# Mutating a nanobody against TraM

The nanobody covers a helical surface of the probable transcriptional repressor TraM, where polar and hydrophobic side chains mingle, and a loop near its C-terminus.

Target: MNDMGSSEVNDENKEKEARYSVMTKSELEALAVSAIREHRRLLWADQAVYEEWLRASDDPSISGPVLQTLQDEYVARQKRSEAQQEELSDILDALGFVPDVPFDDDN

Starting nanobody: QVQLQESGGGLVQAGGSLRLSCAVSGITVSTNMLYWYRQAPGKQRELVAIINTGGRTFYADSAKGRFTISRDNTKNTVYLQMDNLKPEDTAVYYCNAEKGVRQYWGQGTQVTVSS

Modelled complex:
Amino acid sequence: MNDMGSSEVNDENKEKEARYSVMTKSELEALAVSAIREHRRLLWADQAVYEEWLRASDDPSISGPVLQTLQDEYVARQKRSEAQQEELSDILDALGFVPDVPFDDDN
Amino acid sequence: QVQLQESGGGLVQAGGSLRLSCAVSGITVSTNMLYWYRQAPGKQRELVAIINTGGRTFYADSAKGRFTISRDNTKNTVYLQMDNLKPEDTAVYYCNAEKGVRQYWGQGTQVTVSS
């Protein structure tokens, strides 16, 4: 009697397909561009948080609770970034190609 | 420590093929997102191909149908197979990886496509 479990997994896939299938190609492309830019922003911001945690871990004047708070923020950002990467992958799969999103030369 | 080293670039006639390799150490290619980028003279660096942690692949429109990203988990190496090359594919090609919050880049390998 595995039909109920198999149906539950298929229902989640159908919900993802339905969400993207009601979008035009132009809308999907804009979503992909936005997701690529968000991915890049998160990598930069996550690097900054990691470096703050690293400096704190080398500073003997930082209390254990403060260091734990910084580590908790780093871990939370990793989980958020992993979820965003999976969402980006789903958007790109629905779009069918990776749009050209140039790097900002000012950065 | 993560290191990436590209190889396999060179001079090729239009319509020809090249396979680029990116030897990776310090991370496992099967569990990380890996990218190929390229930068032509006077242009910004552009994304060419992605292979994600689940092995799904995605391509820039200019590369789709001609380029194939793949990996060899036993050699810890990522490849870019480039077929039907055109002069506009002339660029330095870069391998890029992410580990946690950090990005890592290779030094690049030159691809030159003559008419």
């Amino acid at each position: 009697m595995n039909d109920m479990g198999s149906s539950e997994v298929n229902d989640e896939n159908k919900e993802k397909e339905a969400r993207y299938s009601v979008m035009t190609k132009s809308e999907l492309e804009a979503l992909a561009v936005s997701a690529i830019r968000e991915h890049r922003r998160l990598l930069w911001a996550d690097q900054a948080v990691y470096e703050e945690w690293l400096r704190a871990s080398d500073d003997p004047s930082i209390s254990g609770p403060v260091l734990q708070t910084l580590q908790d923020e780093y871990v939370a950002r990793q989980k958020r970034s992993e979820a965003q990467q999976e969402e980006l992958s789903d958007i790109l799969d629905a779009l069918g190609f990776v749009p050209d999103v140039p790097f900002d030369d000012d950065n | 420590q993560v290191q990436l080293q590209e190889s396999g670039g060179g001079l090729v006639q239009a319509g020809g093929s090249l396979r680029l390799s990116c030897a990776v150490s310090g991370i496992t290619v099967s569990t990380n997102m890996l990218y190929w980028y390229r930068q032509a003279p006077g242009k910004q660096r552009e994304l060419v191909a992605i292979i994600n942690t689940g092995g799904r692949t995605f391509y820039a429109d200019s590369a789709k149908g001609r380029f194939t990203i793949s990996r060899d988990n036993t050699k810890n190496t990522v490849y870019l197979q480039m077929d039907n090359l055109k002069p506009e594919d002339t660029a330095v090609y870069y391998c890029n990886a992410e580990k946690g919050v950090r990005q890592y880049w290779g030094q690049g390998t030159q691809v030159t496509v003559s008419s």

All structures and binding outcomes here are computed, not measured. Numbering is sequential along each chain, not an antibody scheme. Mutations are always in the nanobody, and each variant is compared with the reference, the best design so far.

## F58→L and G100→F

Q: What do a smaller CDR2 residue and a bulkier CDR3 residue do?

A: Predicted affinity decreases. F58 rests against TraM's S89, L92 and D93, which leucine may cover less well, while G100 grazes the target. The variant has no reliable pose to check.

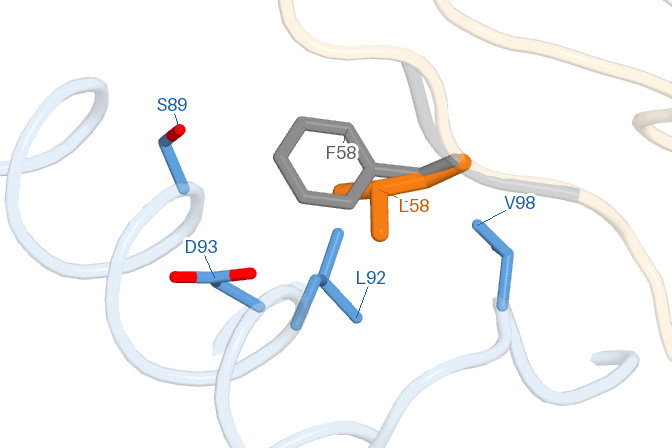
F58→L near TraM's S89, L92 and D93, with the old side chain gray, the new orange and target residues blue. The close-ups each come from a single predicted structure, whose polar contacts are dashed; the description keeps to bonds found in a majority of the models.

## N52→Y and R102→Y

Q: Do tyrosines suit these CDR2 and CDR3 sites?

A: They are expected to hurt. N52 hydrogen-bonds to TraM's S89, and R102 lies against TraM's Y50. A ring may crowd position 52, although the new placement is uncertain.

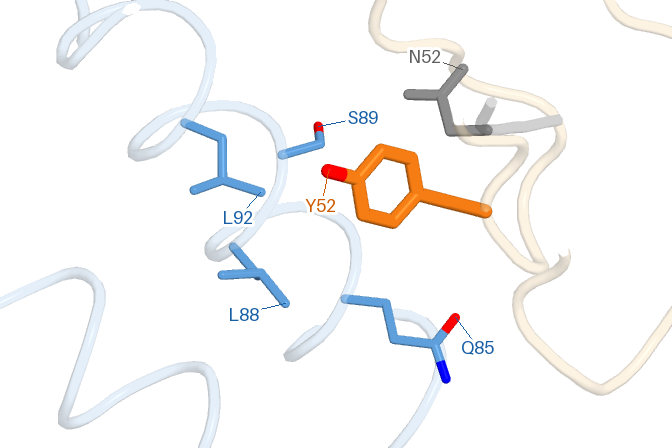
N52→Y beside TraM's Q85, L88 and S89.

## F58→L and Y59→M

Q: What if adjacent CDR2 residues lose their rings?

A: The pair is predicted to be deleterious, leaving no dependable pose. Y59 bonds to TraM's V98 through its backbone, which methionine could also do, so suspicion falls on losing F58's packing.

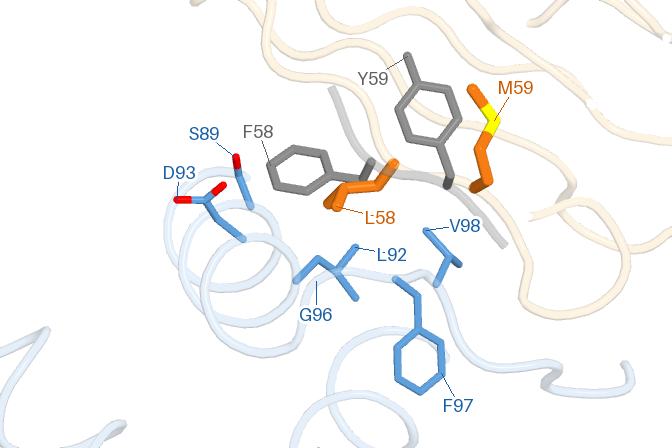
F58→L and Y59→M near TraM's L92, D93 and V98.

## R56→I and R102→L

Q: How do hydrophobic replacements for CDR2 and CDR3 arginines fare?

A: Predicted affinity falls. Isoleucine cannot reproduce R56's salt bridges to TraM's E86, D90 and D93, a plausible cost. R102's packing on TraM's Y50 may suffer too, but the pose is unresolved.

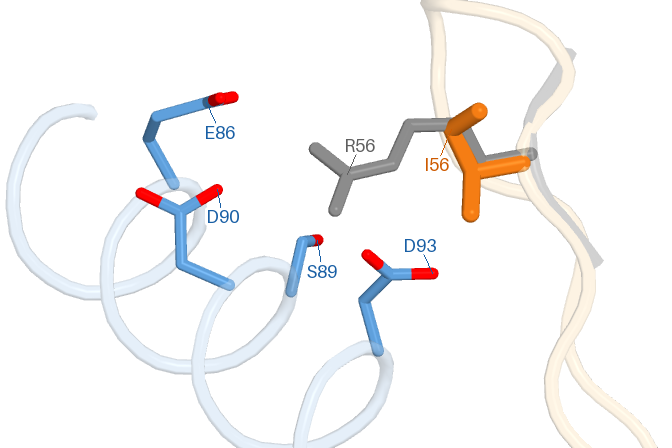
R56→I overlaid on the reference pose, near TraM's E86, D90 and D93.

## F58→W and K99→E

Q: What follows from a larger CDR2 ring and a CDR3 charge reversal?

A: Predicted affinity increases greatly, and this variant becomes the reference. W58 keeps phenylalanine's packing on TraM's S89, L92 and D93, and its indole adds a hydrogen bond to D93. That may explain the gain, though position 99, without lasting contact before or after, could contribute.

Elsewhere, nanobody R45 and V101 pick up TraM's F103 and Q78 respectively, while N52 and R56 release TraM's S89.

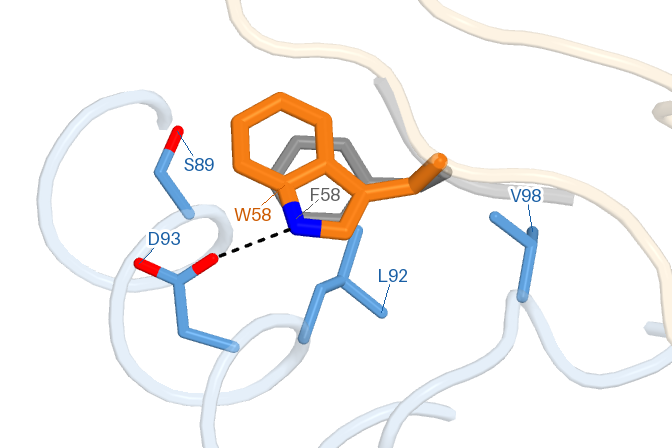
F58→W beside TraM's S89, L92 and D93.

## G100→Y and V101→A

Q: Does shifting bulk along CDR3 matter?

A: The shift is predicted to be neutral and is not kept. Unlike glycine, Y100 packs against TraM's Y50 and Q78 and bonds to the target backbone. Alanine gives up V101's contacts with those residues, so gain and loss may cancel.

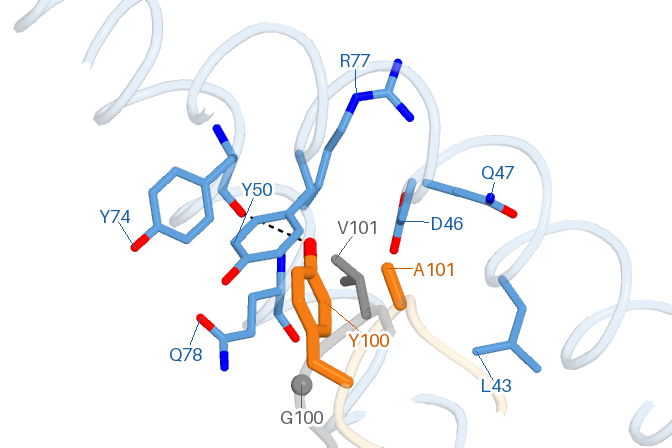
G100→Y and V101→A among TraM's D46, Y50, Y74 and Q78.

## Y35→K and E98→D

Q: What about lysine in CDR1 with a shorter acid in CDR3?

A: This is expected to hurt badly, and no credible pose emerges. Y35 only brushes the target, but E98 hydrogen-bonds to TraM's H39 and Q85 and touches its L43. Aspartate may not reach them.

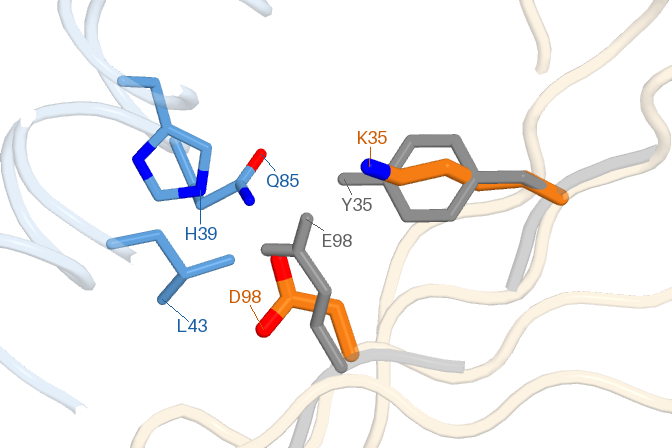
Y35→K and E98→D overlaid on the reference pose, near TraM's H39, L43 and Q85.

## Y35→F and W58→K

Q: Suppose CDR1 loses a hydroxyl and CDR2 gains a lysine?

A: Predicted affinity drops sharply. Lysine could in principle pair with TraM's D93, but lacks W58's broad face for TraM's S89 and L92. With the pose uncertain, Y35→F may share the blame.

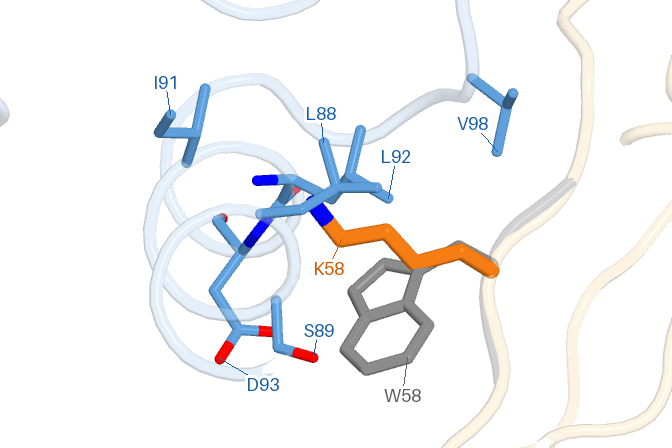
W58→K overlaid on the reference pose, near TraM's S89, L92 and D93.

## V101→Y and R102→G

Q: How does CDR3 respond to tyrosine followed by glycine?

A: The change is predicted to be strongly deleterious. Y101 meets TraM's Y50 and Y74 but loses valine's contacts with its D46, R77 and Q78, while G102 lets go of Y50. Nanobody M33 and E98 also lose TraM's Q85, suggesting a wider disturbance.

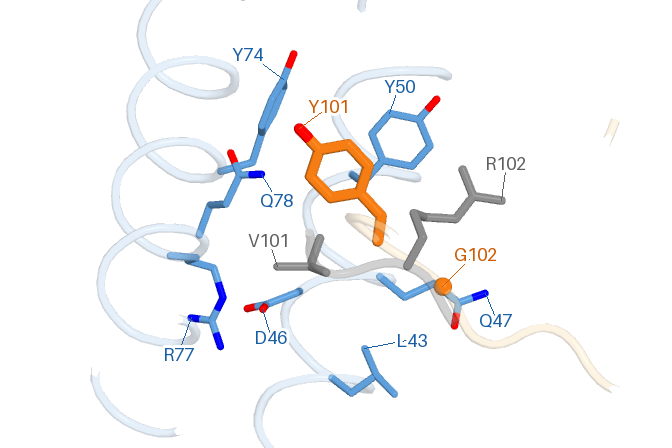
V101→Y and R102→G among TraM's D46, Y50 and Y74.

## N32→S and Y59→D

Q: What do serine in CDR1 and aspartate in CDR2 bring?

A: They are expected to help, and both enter the reference. Position 32 makes no steady contact either way, and D59 keeps the backbone bond to TraM's V98. Nanobody N52 regains TraM's S89, while K64 loses its bond to TraM's G96. These contacts do not clearly explain the gain.

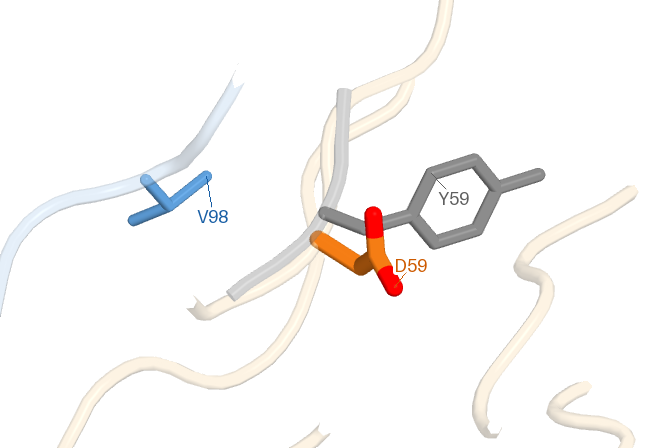
Y59→D beside TraM's V98.

## E98→F and R102→K

Q: What if CDR3 trades an acid for a ring, and arginine for lysine?

A: Predicted affinity decreases steeply, with no trustworthy pose. Phenylalanine cannot make E98's hydrogen bonds to TraM's H39 and Q85, and lysine may cover TraM's Y50 less well than arginine.

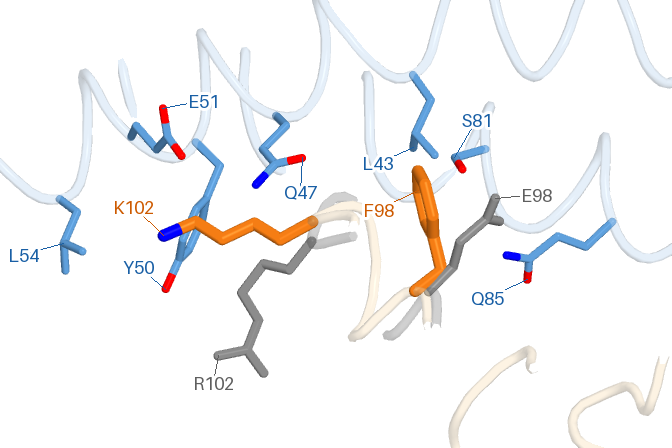
E98→F and R102→K overlaid on the reference pose, near TraM's L43, Y50 and Q85.

## E98→S and G100→T

Q: Do small hydroxyl side chains suit CDR3?

A: These are expected to hurt greatly. Serine is probably too short for E98's partners, TraM's H39 and Q85. Threonine may restrict the loop where glycine skims the target, though the variant cannot be placed reliably.

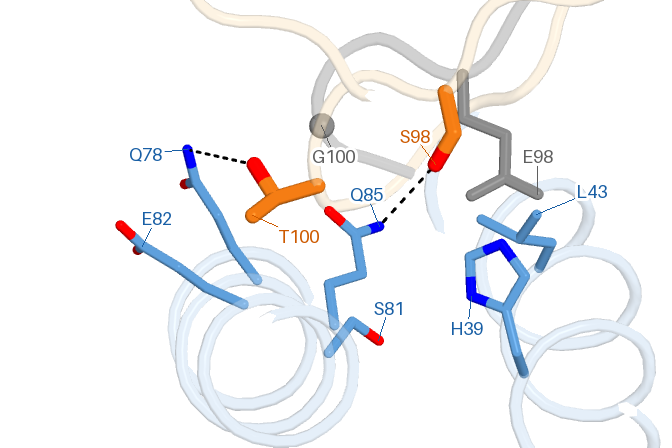
E98→S and G100→T near TraM's H39, Q78 and Q85.

## W58→F and G100→D

Q: What happens with phenylalanine back in CDR2 and an extra acid in CDR3?

A: A large decrease in predicted affinity follows, even though D100 gains a hydrogen bond to TraM's Q78. F58 retains the packing but loses the bond to TraM's D93. This fits a role for tryptophan without isolating it.

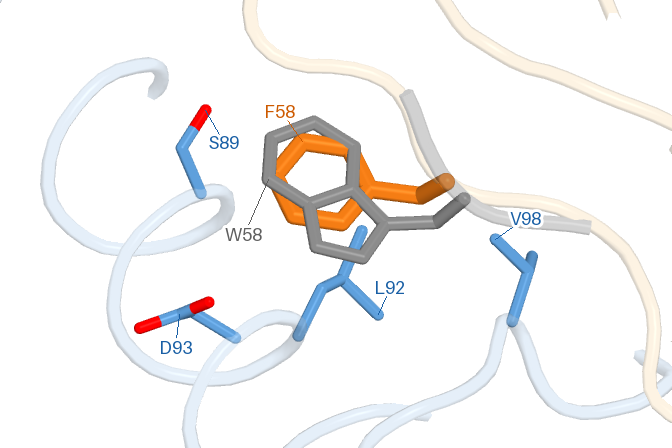
W58→F beside TraM's S89, L92 and D93.

## M33→L and E98→N

Q: How do leucine in CDR1 and an amide in CDR3 fare?

A: They are predicted to be highly deleterious. M33 leans on TraM's Q85, to which E98 hydrogen-bonds. Shortening both may undermine that shared site, but the new contacts are uncertain.

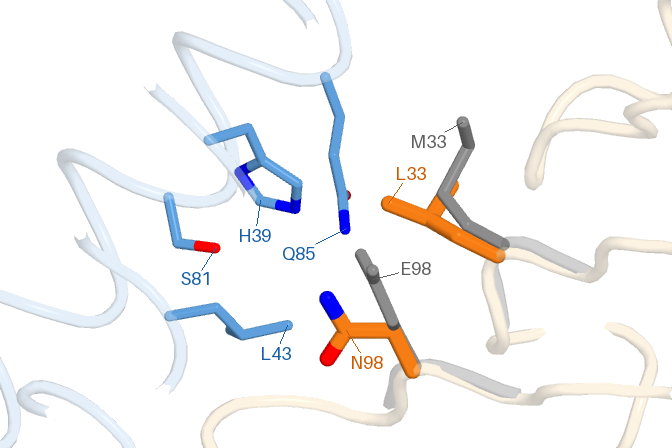
M33→L and E98→N overlaid on the reference pose, near TraM's H39 and Q85.

## I50→V and Q103→Y

Q: What comes of trimming CDR2 while adding a CDR3 ring?

A: Predicted affinity falls markedly, and no pose is convincing. I50 touches TraM's V98, while Q103 packs on TraM's L43 and bonds through its own backbone to TraM's Q47. Valine may leave a gap, or tyrosine may crowd the helix.

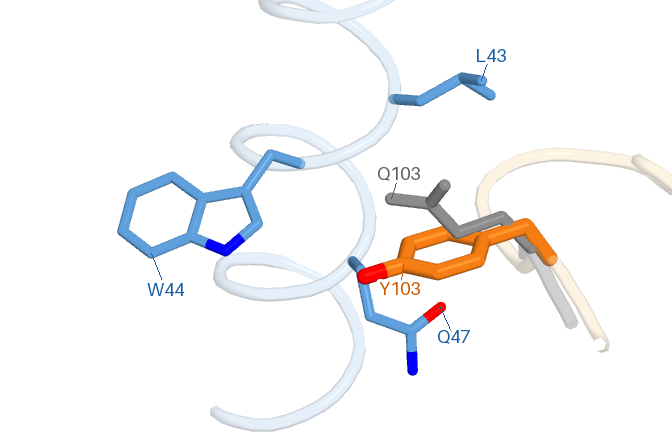
Q103→Y beside TraM's L43, W44 and Q47.

## E98→Y and G100→N

Q: What do tyrosine and asparagine do in CDR3?

A: Together they are expected to hurt severely. Y98 packs on TraM's L43 and Q85 and bonds to its D46, while N100 hardly engages. The new contacts apparently cannot replace glutamate's hydrogen bonds to TraM's H39 and Q85.

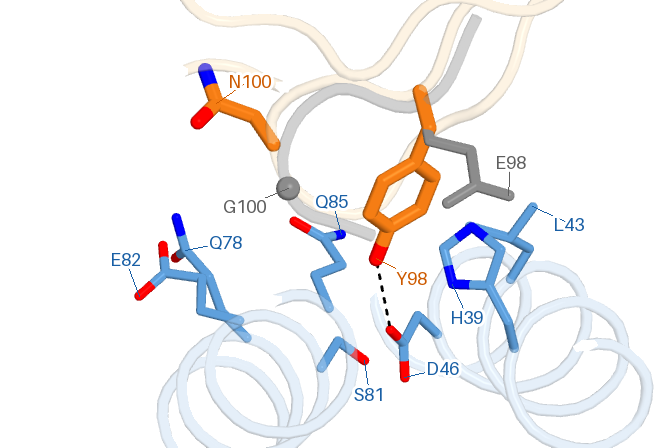
E98→Y and G100→N among TraM's H39, D46, Q78 and Q85.

## I50→V and R56→V

Q: How does CDR2 take to valine at both sites?

A: Predicted affinity decreases greatly. Valine cannot form R56's salt bridge to TraM's D93, and may loosen position 50's fit against TraM's V98. No clear pose distinguishes these explanations.

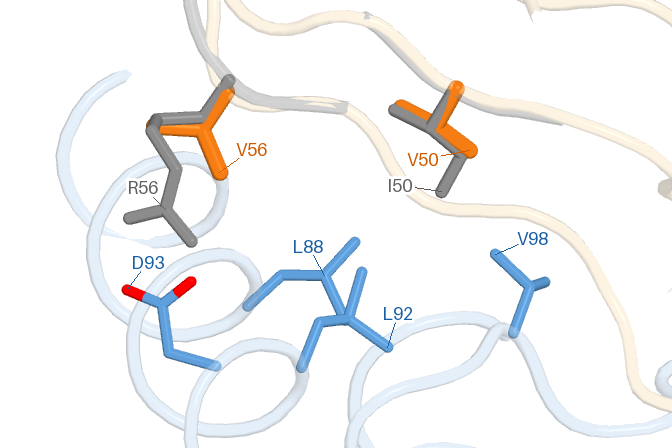
I50→V and R56→V overlaid on the reference pose, near TraM's D93 and V98.

## N52→E and R102→E

Q: What is the effect of glutamates in CDR2 and CDR3?

A: It is predicted to be very deleterious, with the placement in doubt. N52's bond to TraM's S89 and R102's packing on TraM's Y50 are at stake, and nearby target acids may repel the glutamates.

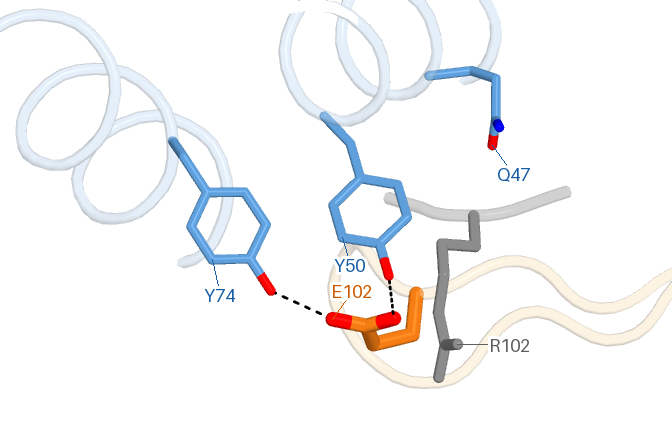
R102→E near TraM's Q47, Y50 and Y74.

## N52→R and D59→S

Q: What if CDR2 becomes more positive?

A: These mutations are expected to hurt substantially, and the pose is unreliable. Serine could keep the backbone bond to TraM's V98, so arginine seems the likelier cause, perhaps being too long for N52's place beside TraM's S89.

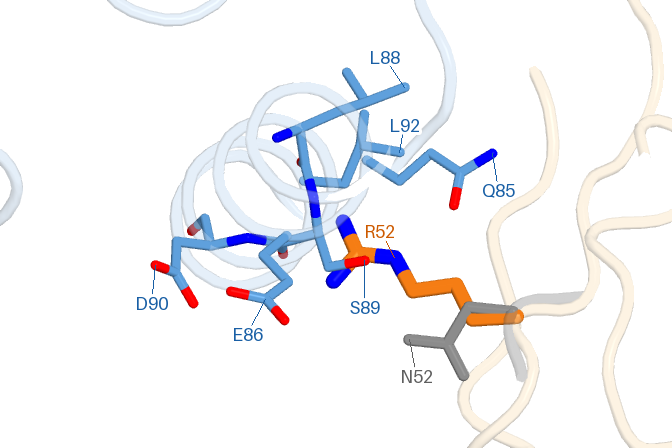
N52→R overlaid on the reference pose, near TraM's E86, S89 and D90.

## What TraM wants from a binder

The best design carries N32→S, F58→W, Y59→D and K99→E. Its interface is confidently modelled, and its predicted binding is far better than at the start.

Final nanobody: QVQLQESGGGLVQAGGSLRLSCAVSGITVSTSMLYWYRQAPGKQRELVAIINTGGRTWDADSAKGRFTISRDNTKNTVYLQMDNLKPEDTAVYYCNAEEGVRQYWGQGTQVTVSS

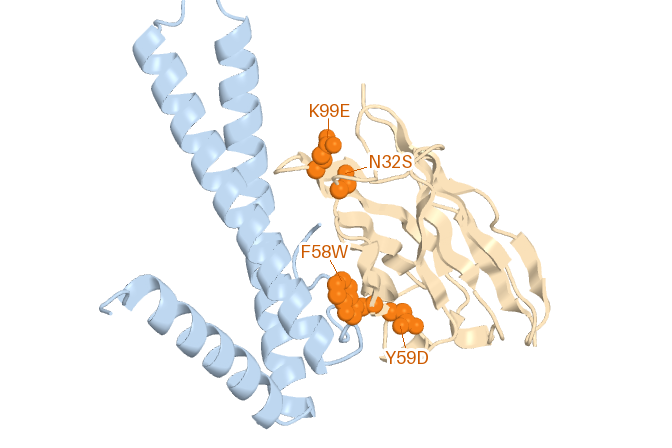
The final complex, with TraM pale blue, the nanobody pale orange and mutated side chains as orange spheres.

Because mutations come in pairs, single-position preferences are inferences. In CDR2, the predictions favor tryptophan at 58, combining broad packing with a hydrogen bond to TraM's D93. Around it, they favor arginine at 56 for the same acid, a compact amide at 52 for TraM's S89, and isoleucine at 50 for TraM's V98. Position 59 holds V98 through its backbone and needs no ring.

In CDR3, they favor glutamate at 98 to bridge TraM's H39 and Q85, with V101 and R102 against TraM's Y50 and Q103 against its L43. Alanine at 101 is tolerated alongside tyrosine at 100. Nanobody framework residues, including Y37, Q44 and L47, cover the target's loop but remain untested.

The predictions argue against replacing E98 or R102, removing the ring at 58 or the charge at 56, and enlarging N52: every variant that does so fares worse.